Scientist: The starting design is a nanobody, numbered sequentially along its chain: QVQLVESGGGLVQAGGSLRLSCAASGFTFRLNVMAWYRQAPGKEREWVAAIMNDGDSAKYADSVKGRFTISRDNAKNTVYLQMNSLKPEDTAVYYCYVLLARPYWGQGTQVTVSA

Its target is a stress-response A/B barrel domain-containing protein from Sordariomycetes, possibly just one domain of it: MAFTRIGLIALADDVKRDEAITRFSNFANDCKKEDGQTYIVASKASKCQVLTDVPGSQPWTVVYEITFANEADMEYYQTKDPIYQELMRQAAEGKATGFIAVSATGF

In silico complex, binder last:
């Protein structure tokens, strides 16, 4: 049963936004477990536009979709994957002003 | 509701040590990078240190490397900052930080280092 992770990132800087799009788009090829094997089924990312803007909304500029074969692989991504961990560190240093992610099955 | 509550600040002489704590609630602590920032009077808030989800991987601003140690206890939802060899230029309000759908900050704890 496939798990789909869909996320939004608030990156106002055009250069950082485009870099994030490239990085997330390549996760299926770049993210690997300790044995060197890839584990992400598919990944893609794009610029996005907020359509339902309300006061206090983040300026969401990146949307991504990552497909995992199972929940254990999504857990590995969230807690162990060094590429994702480095991106989270950069966000915590002020690169981004928000992120949100959801997961769904059968999507 | 997300809450970050810092403690452990105070007045200390140069060369001394303090340990800051931040109790976190209202989000999944173990899945998020935690950080410390600080703000000195008249200056912009600056990043000090971050600790990854795994609890072992930490990064530091150059100005504090070798003197400060960030750590976390996922069972207690708490992040720590051990500050050694303190200098007057470390005087600031120290803030616990997490980035979720928006930035979240604690109230801050004052650290004052006297010459």
């Amino acid at each position: 049963m496939a798990f789909t992770r869909i996320g939004l990132i608030a990156l106002a800087d055009d250069v950082k936004r485009d870099e994030a799009i490239t990085r997330f788009s390549n996760f299926a090829n770049d993210c690997k477990k300790e044995d060197g094997q890839t584990y992400i089924v598919a990944s893609k990312a794009s610029k996005c536009q907020v359509l339902t803007d309300v006061p206090g909304s983040q300026p969401w500029t990146v949307v991504y979709e990552i497909t995992f074969a199972n929940e254990a692989d999504m857990e590995y991504y969230q807690t162990k994957d060094p590429i994702y961990q480095e991106l989270m560190r950069q966000a915590a240093e002020g690169k981004a002003t928000g992120f949100i992610a959801v997961s769904a099955t059968g999507f | 509701q997300v809450q970050l509550v810092e403690s452990g600040g105070g007045l200390v002489q140069a060369g001394g040590s303090l340990r800051l704590s931040c109790a976190a609630s209202g989000f999944t602590f173990r899945l998020n990078v935690m950080a410390w920032y600080r703000q000195a009077p008249g200056k912009e808030r600056e990043w000090v240190a971050a600790i990854m989800n795994d609890g072992d991987s930490a990064k530091y601003a150059d100005s504090v490397k070798g003197r400060f140690t960030i750590s976390r206890d996922n069972a207690k939802n708490t992040v720590y900052l051990q500050m050694n060899s303190l200098k007057p230029e470390d005087t600031a309000v120290y803030y616990c930080y997490v980035l979720l759908a928006r930035p979240y900050w604690g109230q801050g704890t004052q650290v004052t280092v006297s010459a």

How does the nanobody sit?

Colleague: Structures and binding changes alike are computed here, not measured. CDR3 follows a target strand: the binder's Leu99 packs against target residues including Ala91 and Phe99, while its Leu100 and Ala101 hydrogen-bond to Phe99, backbone to backbone. CDR1 and CDR2 face a helical surface, where the binder's Arg30 forms a salt bridge with Glu75. Framework residues Tyr37 and Trp47 meet the target around Glu93.

Scientist: What does the first step, Y97M + A101T, do?

Colleague: Predicted affinity rises, making this the current lead. In CDR3, Met97 rests on the target's Ala92 as tyrosine did. Thr101 keeps alanine's backbone bonds to the target's Gln58 and Phe99 and adds packing on Ile100. That may outweigh framework Tyr37 losing its bond to the target's Gly94, though either mutation could be responsible.

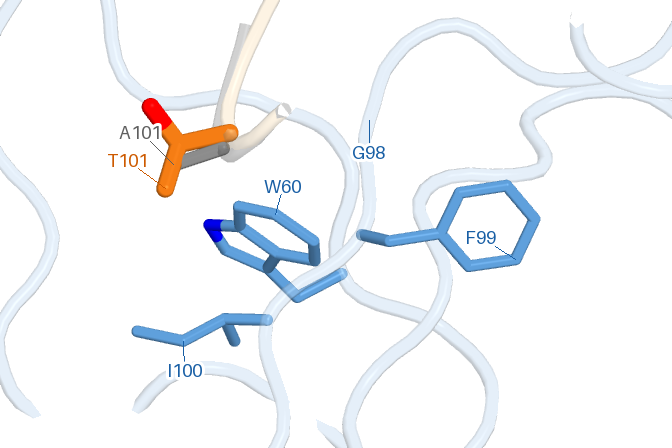
A101T near target Gly98, Phe99 and Ile100, with the old side chain gray, the new one orange and target residues blue. Each close-up shows one of several predicted models, with close polar atoms joined by dashes; the text goes by what most predictions agree on, which may be fewer bonds.

Scientist: And T101P + R102G?

Colleague: It is a far poorer predicted binder, with no reliable pose. The binder's Arg102 only grazed the target, but Thr101 paired with the strand. Proline lacks a backbone NH and could break that pairing, while glycine may loosen the loop.

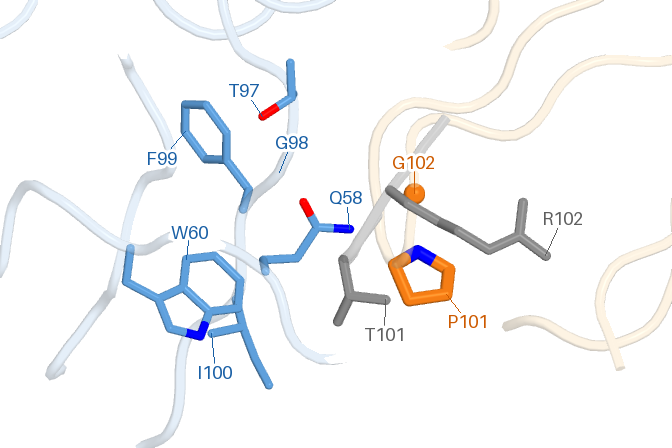
T101P + R102G beside target Gln58 and the Thr97 to Ile100 strand.

Scientist: What about R30N + R102P?

Colleague: Predicted affinity falls sharply, and the binder's placement becomes uncertain. Neutral asparagine cannot replace the salt bridge to the target's Glu75, and proline may distort CDR3.

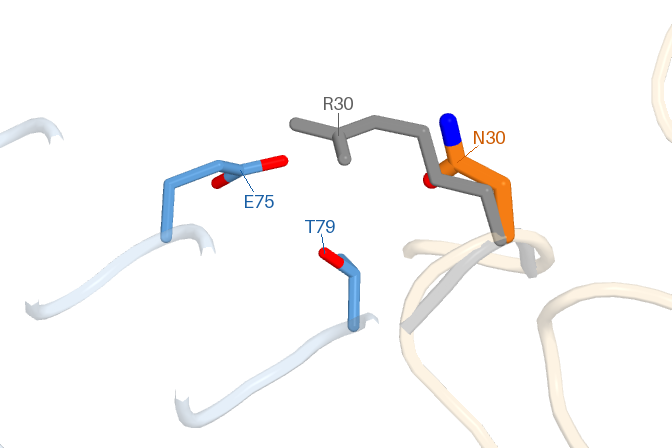
R30N laid onto the earlier design's pose, near target Glu75 and Thr79.

Scientist: How does R30K + L100E fare?

Colleague: It is far inferior by the score, without a trustworthy pose. Lysine retains the positive charge facing the target's Glu75, so my suspicion falls on glutamate, which puts a negative charge where the binder pairs with Phe99.

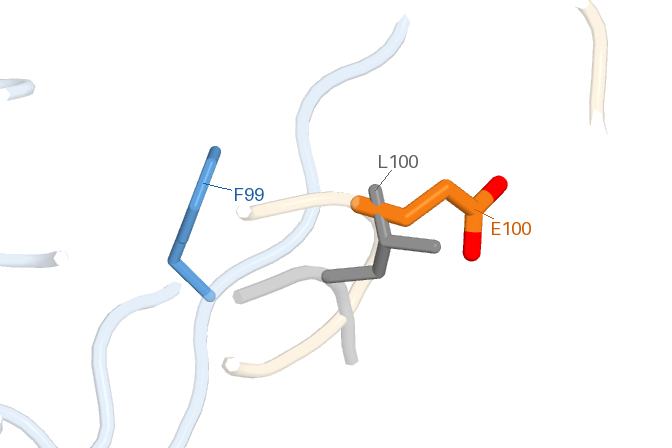
L100E next to target Phe99.

Scientist: Next is L31F + K59R.

Colleague: That is expected to hurt. In CDR1, Phe31 extends leucine's packing on the target's Gln78 to Thr79. In CDR2, Arg59 still lies against the target's Arg89 but brings the positive charges close, so repulsion may be the cost.

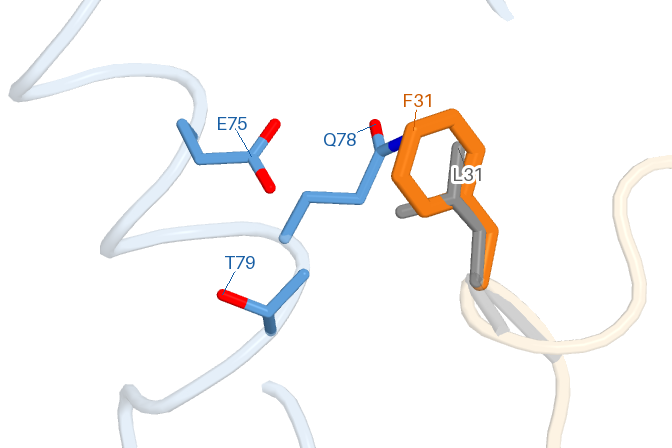
L31F among target Glu75, Gln78 and Thr79.

Scientist: And L100Q + R102F?

Colleague: Predicted affinity falls. The binder's Gln100 preserves the backbone bond to the target's Phe99, and Phe102 settles against Gly56 and Gln58, where arginine made little contact. These contacts don't explain the decline.

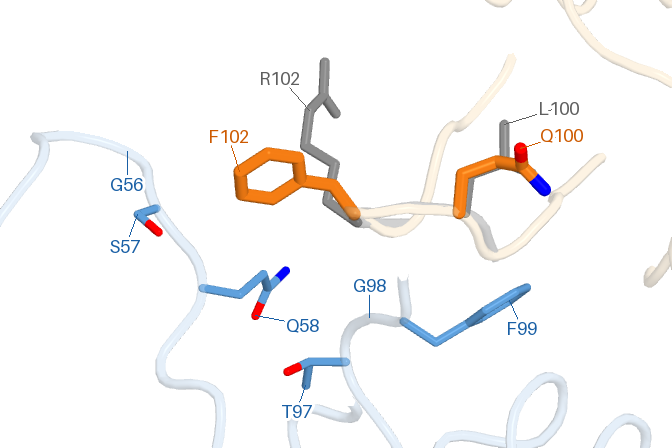
L100Q + R102F near target Gly56, Gln58 and Phe99.

Scientist: What happens with L100R + T101P?

Colleague: This is a much poorer predicted binder, with no dependable pose. Both binder positions bonded to the backbone of the target's Phe99. Proline at 101 is again a plausible culprit, although it never appears alone.

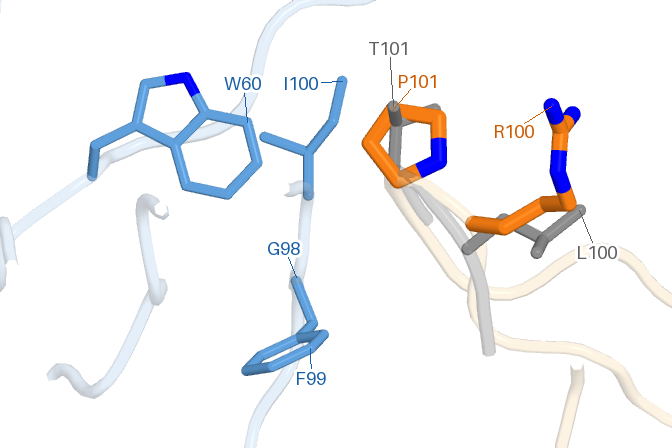
L100R + T101P beside target Trp60, Phe99 and Ile100.

Scientist: And R30Y + L100F?

Colleague: It is expected to hurt badly, and the pose is unresolved. Tyrosine gives up the charge that paired with the target's Glu75, while a bulky ring at binder position 100 might disturb the strand pairing.

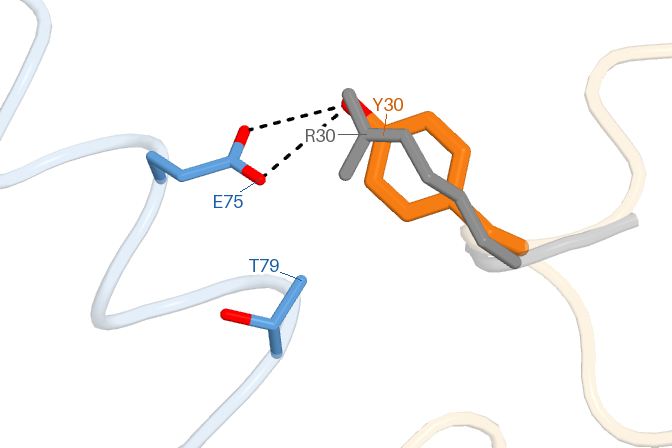
R30Y near target Glu75 and Thr79.

Scientist: What comes of M52G + T101D?

Colleague: The pair is superior by the score and becomes the current lead. In CDR2, Gly52 gives up most of methionine's packing on the target's Gln85 and Arg89, while neighbouring Asn53 gains packing on Gln85. Asp101 keeps its contacts with the target's Gln58 and Ile100 but loses the backbone bond to Phe99. Removing bulk may let CDR2 settle, though the contacts give no clear explanation.

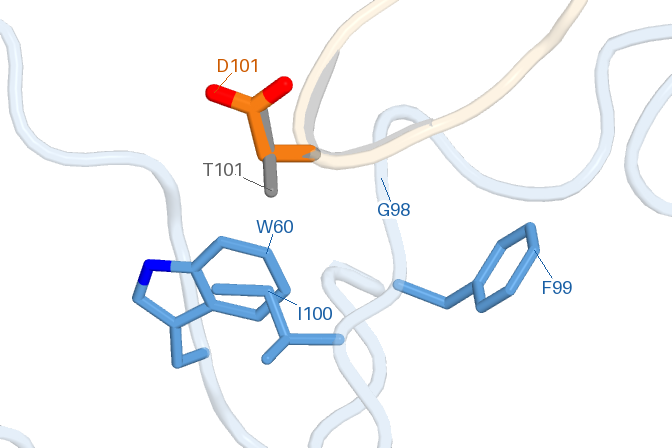
T101D near target Trp60, Phe99 and Ile100.

Scientist: Then S57N + P103V?

Colleague: It is a poorer predicted binder. In CDR2, Ser57's hydrogen bond to the target's Arg89 gives way to a backbone bond and packing from asparagine. In CDR3, Val103 leans on the target's Thr97, which proline only brushed. Serine's bond or proline's rigidity may matter more than the added packing.

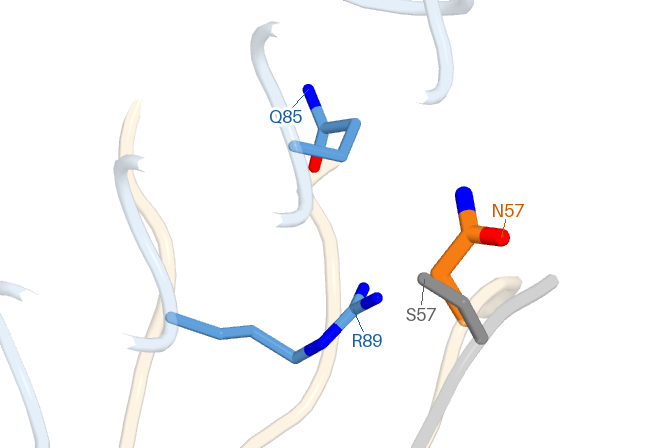
S57N beside target Gln85 and Arg89.

Scientist: How about L31S + L99V?

Colleague: Predicted affinity drops steeply, leaving no credible pose. The binder's Leu31 lay against the target's Gln78, and its Leu99 nestled between Ala91 in a helix and the strand at Thr97 and Gly98. Shorter side chains probably leave both sites underfilled.

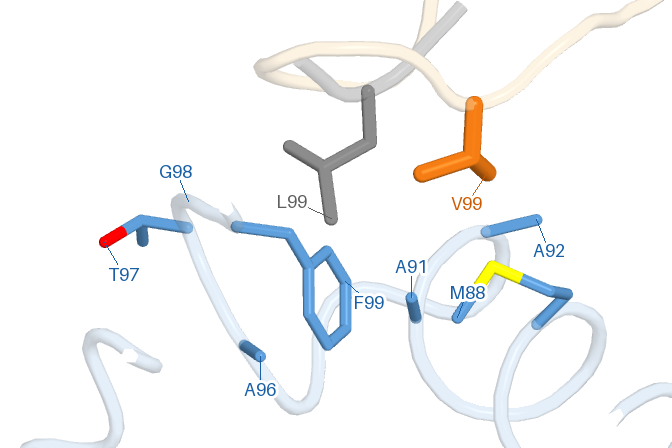
L99V among target Ala91, Ala96, Thr97 and Gly98.

Scientist: And N53S + L100Q?

Colleague: This is expected to help, and it takes over as the current lead. Ser53 gives up asparagine's bond to the backbone of the target's Gln78, keeps its backbone bond to Gln85 and replaces packing there with another hydrogen bond. Gln100 pairs with the target's Phe99 as leucine did. The small hydroxyl may suit Gln85, and in hindsight R102F looks the likelier liability in the earlier L100Q step.

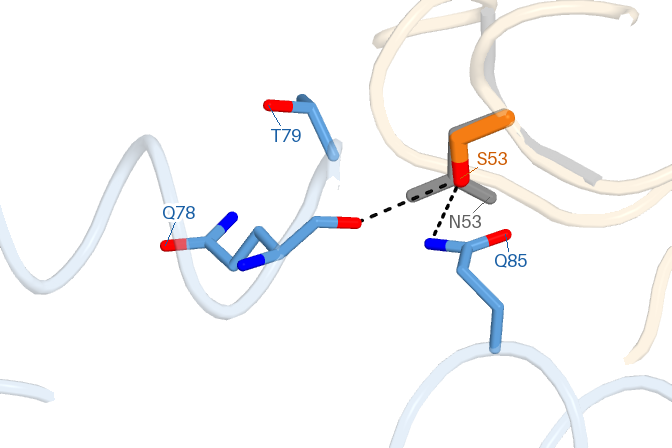
N53S near target Gln78, Thr79 and Gln85.

Scientist: What does V33P + L99M do?

Colleague: It is inferior by the score. In CDR1, Pro33 keeps valine's contact with the target's Met88 but trades Arg89 for Ala92. Met99 touches the same residues as leucine, and the binder's Ala35 and Asp101 gain packing. Proline may strain the backbone, or flexible methionine may fit less snugly; the contacts don't settle it.

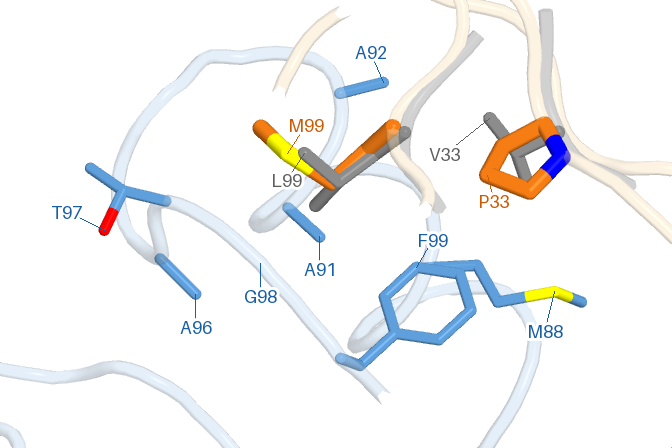
V33P + L99M near target Met88, Ala92 and Phe99.

Scientist: And N32L + S53D?

Colleague: Predicted affinity falls a long way, and no pose can be trusted. The binder's Asn32 scarcely reached the target's Phe99, whereas Ser53 bonded to Gln85. Aspartate may be costly to strip of water there, or leucine may reshape CDR1.

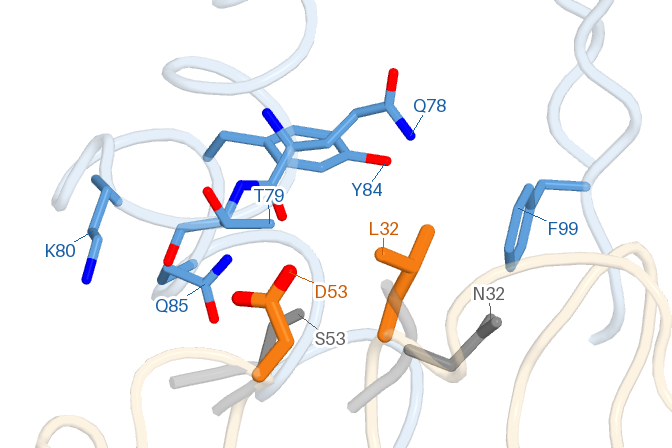
N32L + S53D laid onto the earlier design's pose, near target Gln78, Gln85 and Phe99.

Scientist: What about L99Q + D101W?

Colleague: It is a far poorer predicted binder. Gln99 bonds to the backbone of the target's Ala96 but loses leucine's packing on Ala91, Thr97 and Gly98. Trp101 keeps the Phe99 bond and reaches the target's Trp60, abandoning Gln58 and Ile100. A polar group probably suits leucine's niche poorly, and tryptophan may be too large.

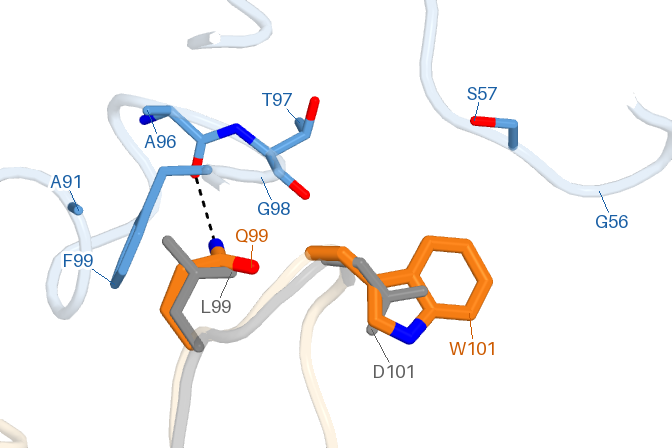
L99Q + D101W near target Ala91, Ala96 and Phe99.

Scientist: And R30K + L31F?

Colleague: The score is essentially unchanged, so the current lead stays. Lys30 maintains the salt bridge to the target's Glu75, and Phe31 spreads from Gln78 onto Glu75 and Thr79. Tolerating both points toward L100E and K59R as the trouble in their earlier pairings, although the lead has since changed.

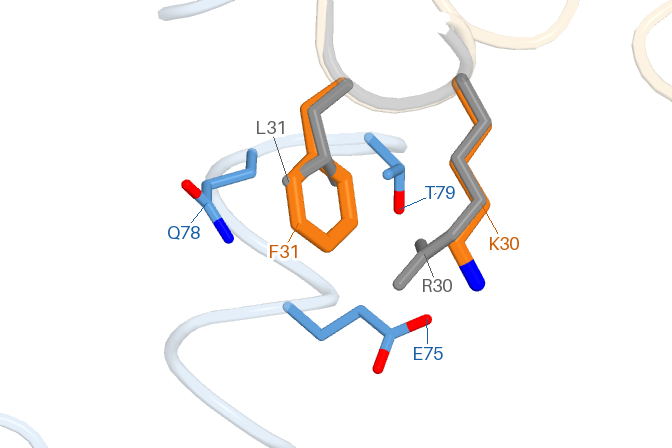
R30K + L31F beside target Glu75, Gln78 and Thr79.

Scientist: How does N32R + S57V turn out?

Colleague: It is expected to hurt. The binder's Arg32 gains packing on the target's Phe99, and its Lys59 gains a salt bridge to Glu86. However, Val57 can only rest against the target's Arg89, and losing serine's hydrogen bond may outweigh those gains.

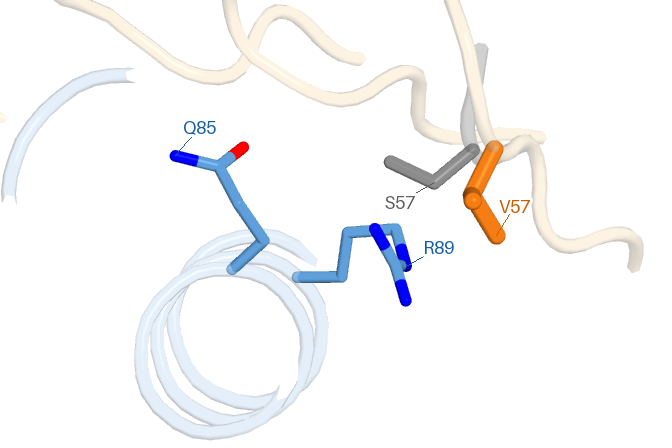
S57V near target Gln85 and Arg89.

Scientist: Which design is best overall?

Colleague: The one carrying M52G + N53S + Y97M + L100Q + T101D. It is a far better predicted binder than the start, with a confidently modelled interface in which Asp101 again bonds to the backbone of the target's Phe99.

Its sequence is: QVQLVESGGGLVQAGGSLRLSCAASGFTFRLNVMAWYRQAPGKEREWVAAIGSDGDSAKYADSVKGRFTISRDNAKNTVYLQMNSLKPEDTAVYYCMVLQDRPYWGQGTQVTVSA

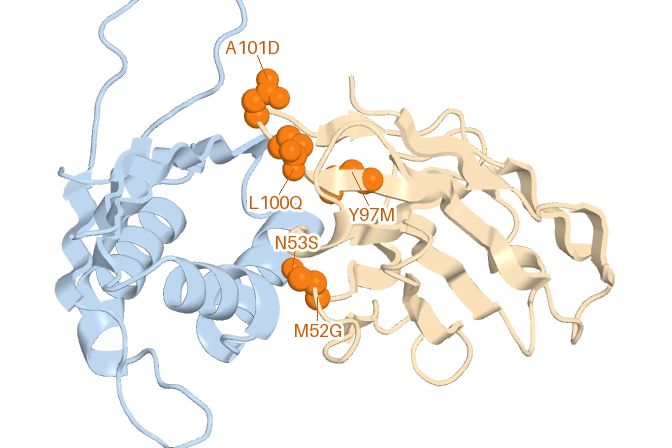
The final complex, with the target pale blue, the binder pale orange and side chains that differ from the start as orange spheres.

Scientist: So what does this target want from a binder?

Colleague: The predictions favor a CDR3 that pairs with the target's strand at Phe99. That means leucine at binder position 99 to fill the niche by Ala91, leucine or glutamine at 100, and a compact residue such as threonine or aspartate at 101 against Ile100.

Along the helices, they favor arginine or lysine at binder position 30 for Glu75, a sizeable hydrophobic side chain at 31 for Gln78, and valine at 33 for Met88. The preferred CDR2 has glycine at 52 and serines at 53 and 57, whose hydroxyls suit the target's Gln85 and Arg89. The binder's Met97, Tyr37, Trp47 and Lys59 complete the grip around Ala92 and Glu93.

Because the mutations come in pairs, the warnings are inferences. Avoid proline at binder positions 101 and 102, a shorter or polar side chain at 99, charge at 100, loss of charge at 30, and arginine at 59 beside the target's Arg89. Extra packing alone is no guarantee of higher predicted affinity.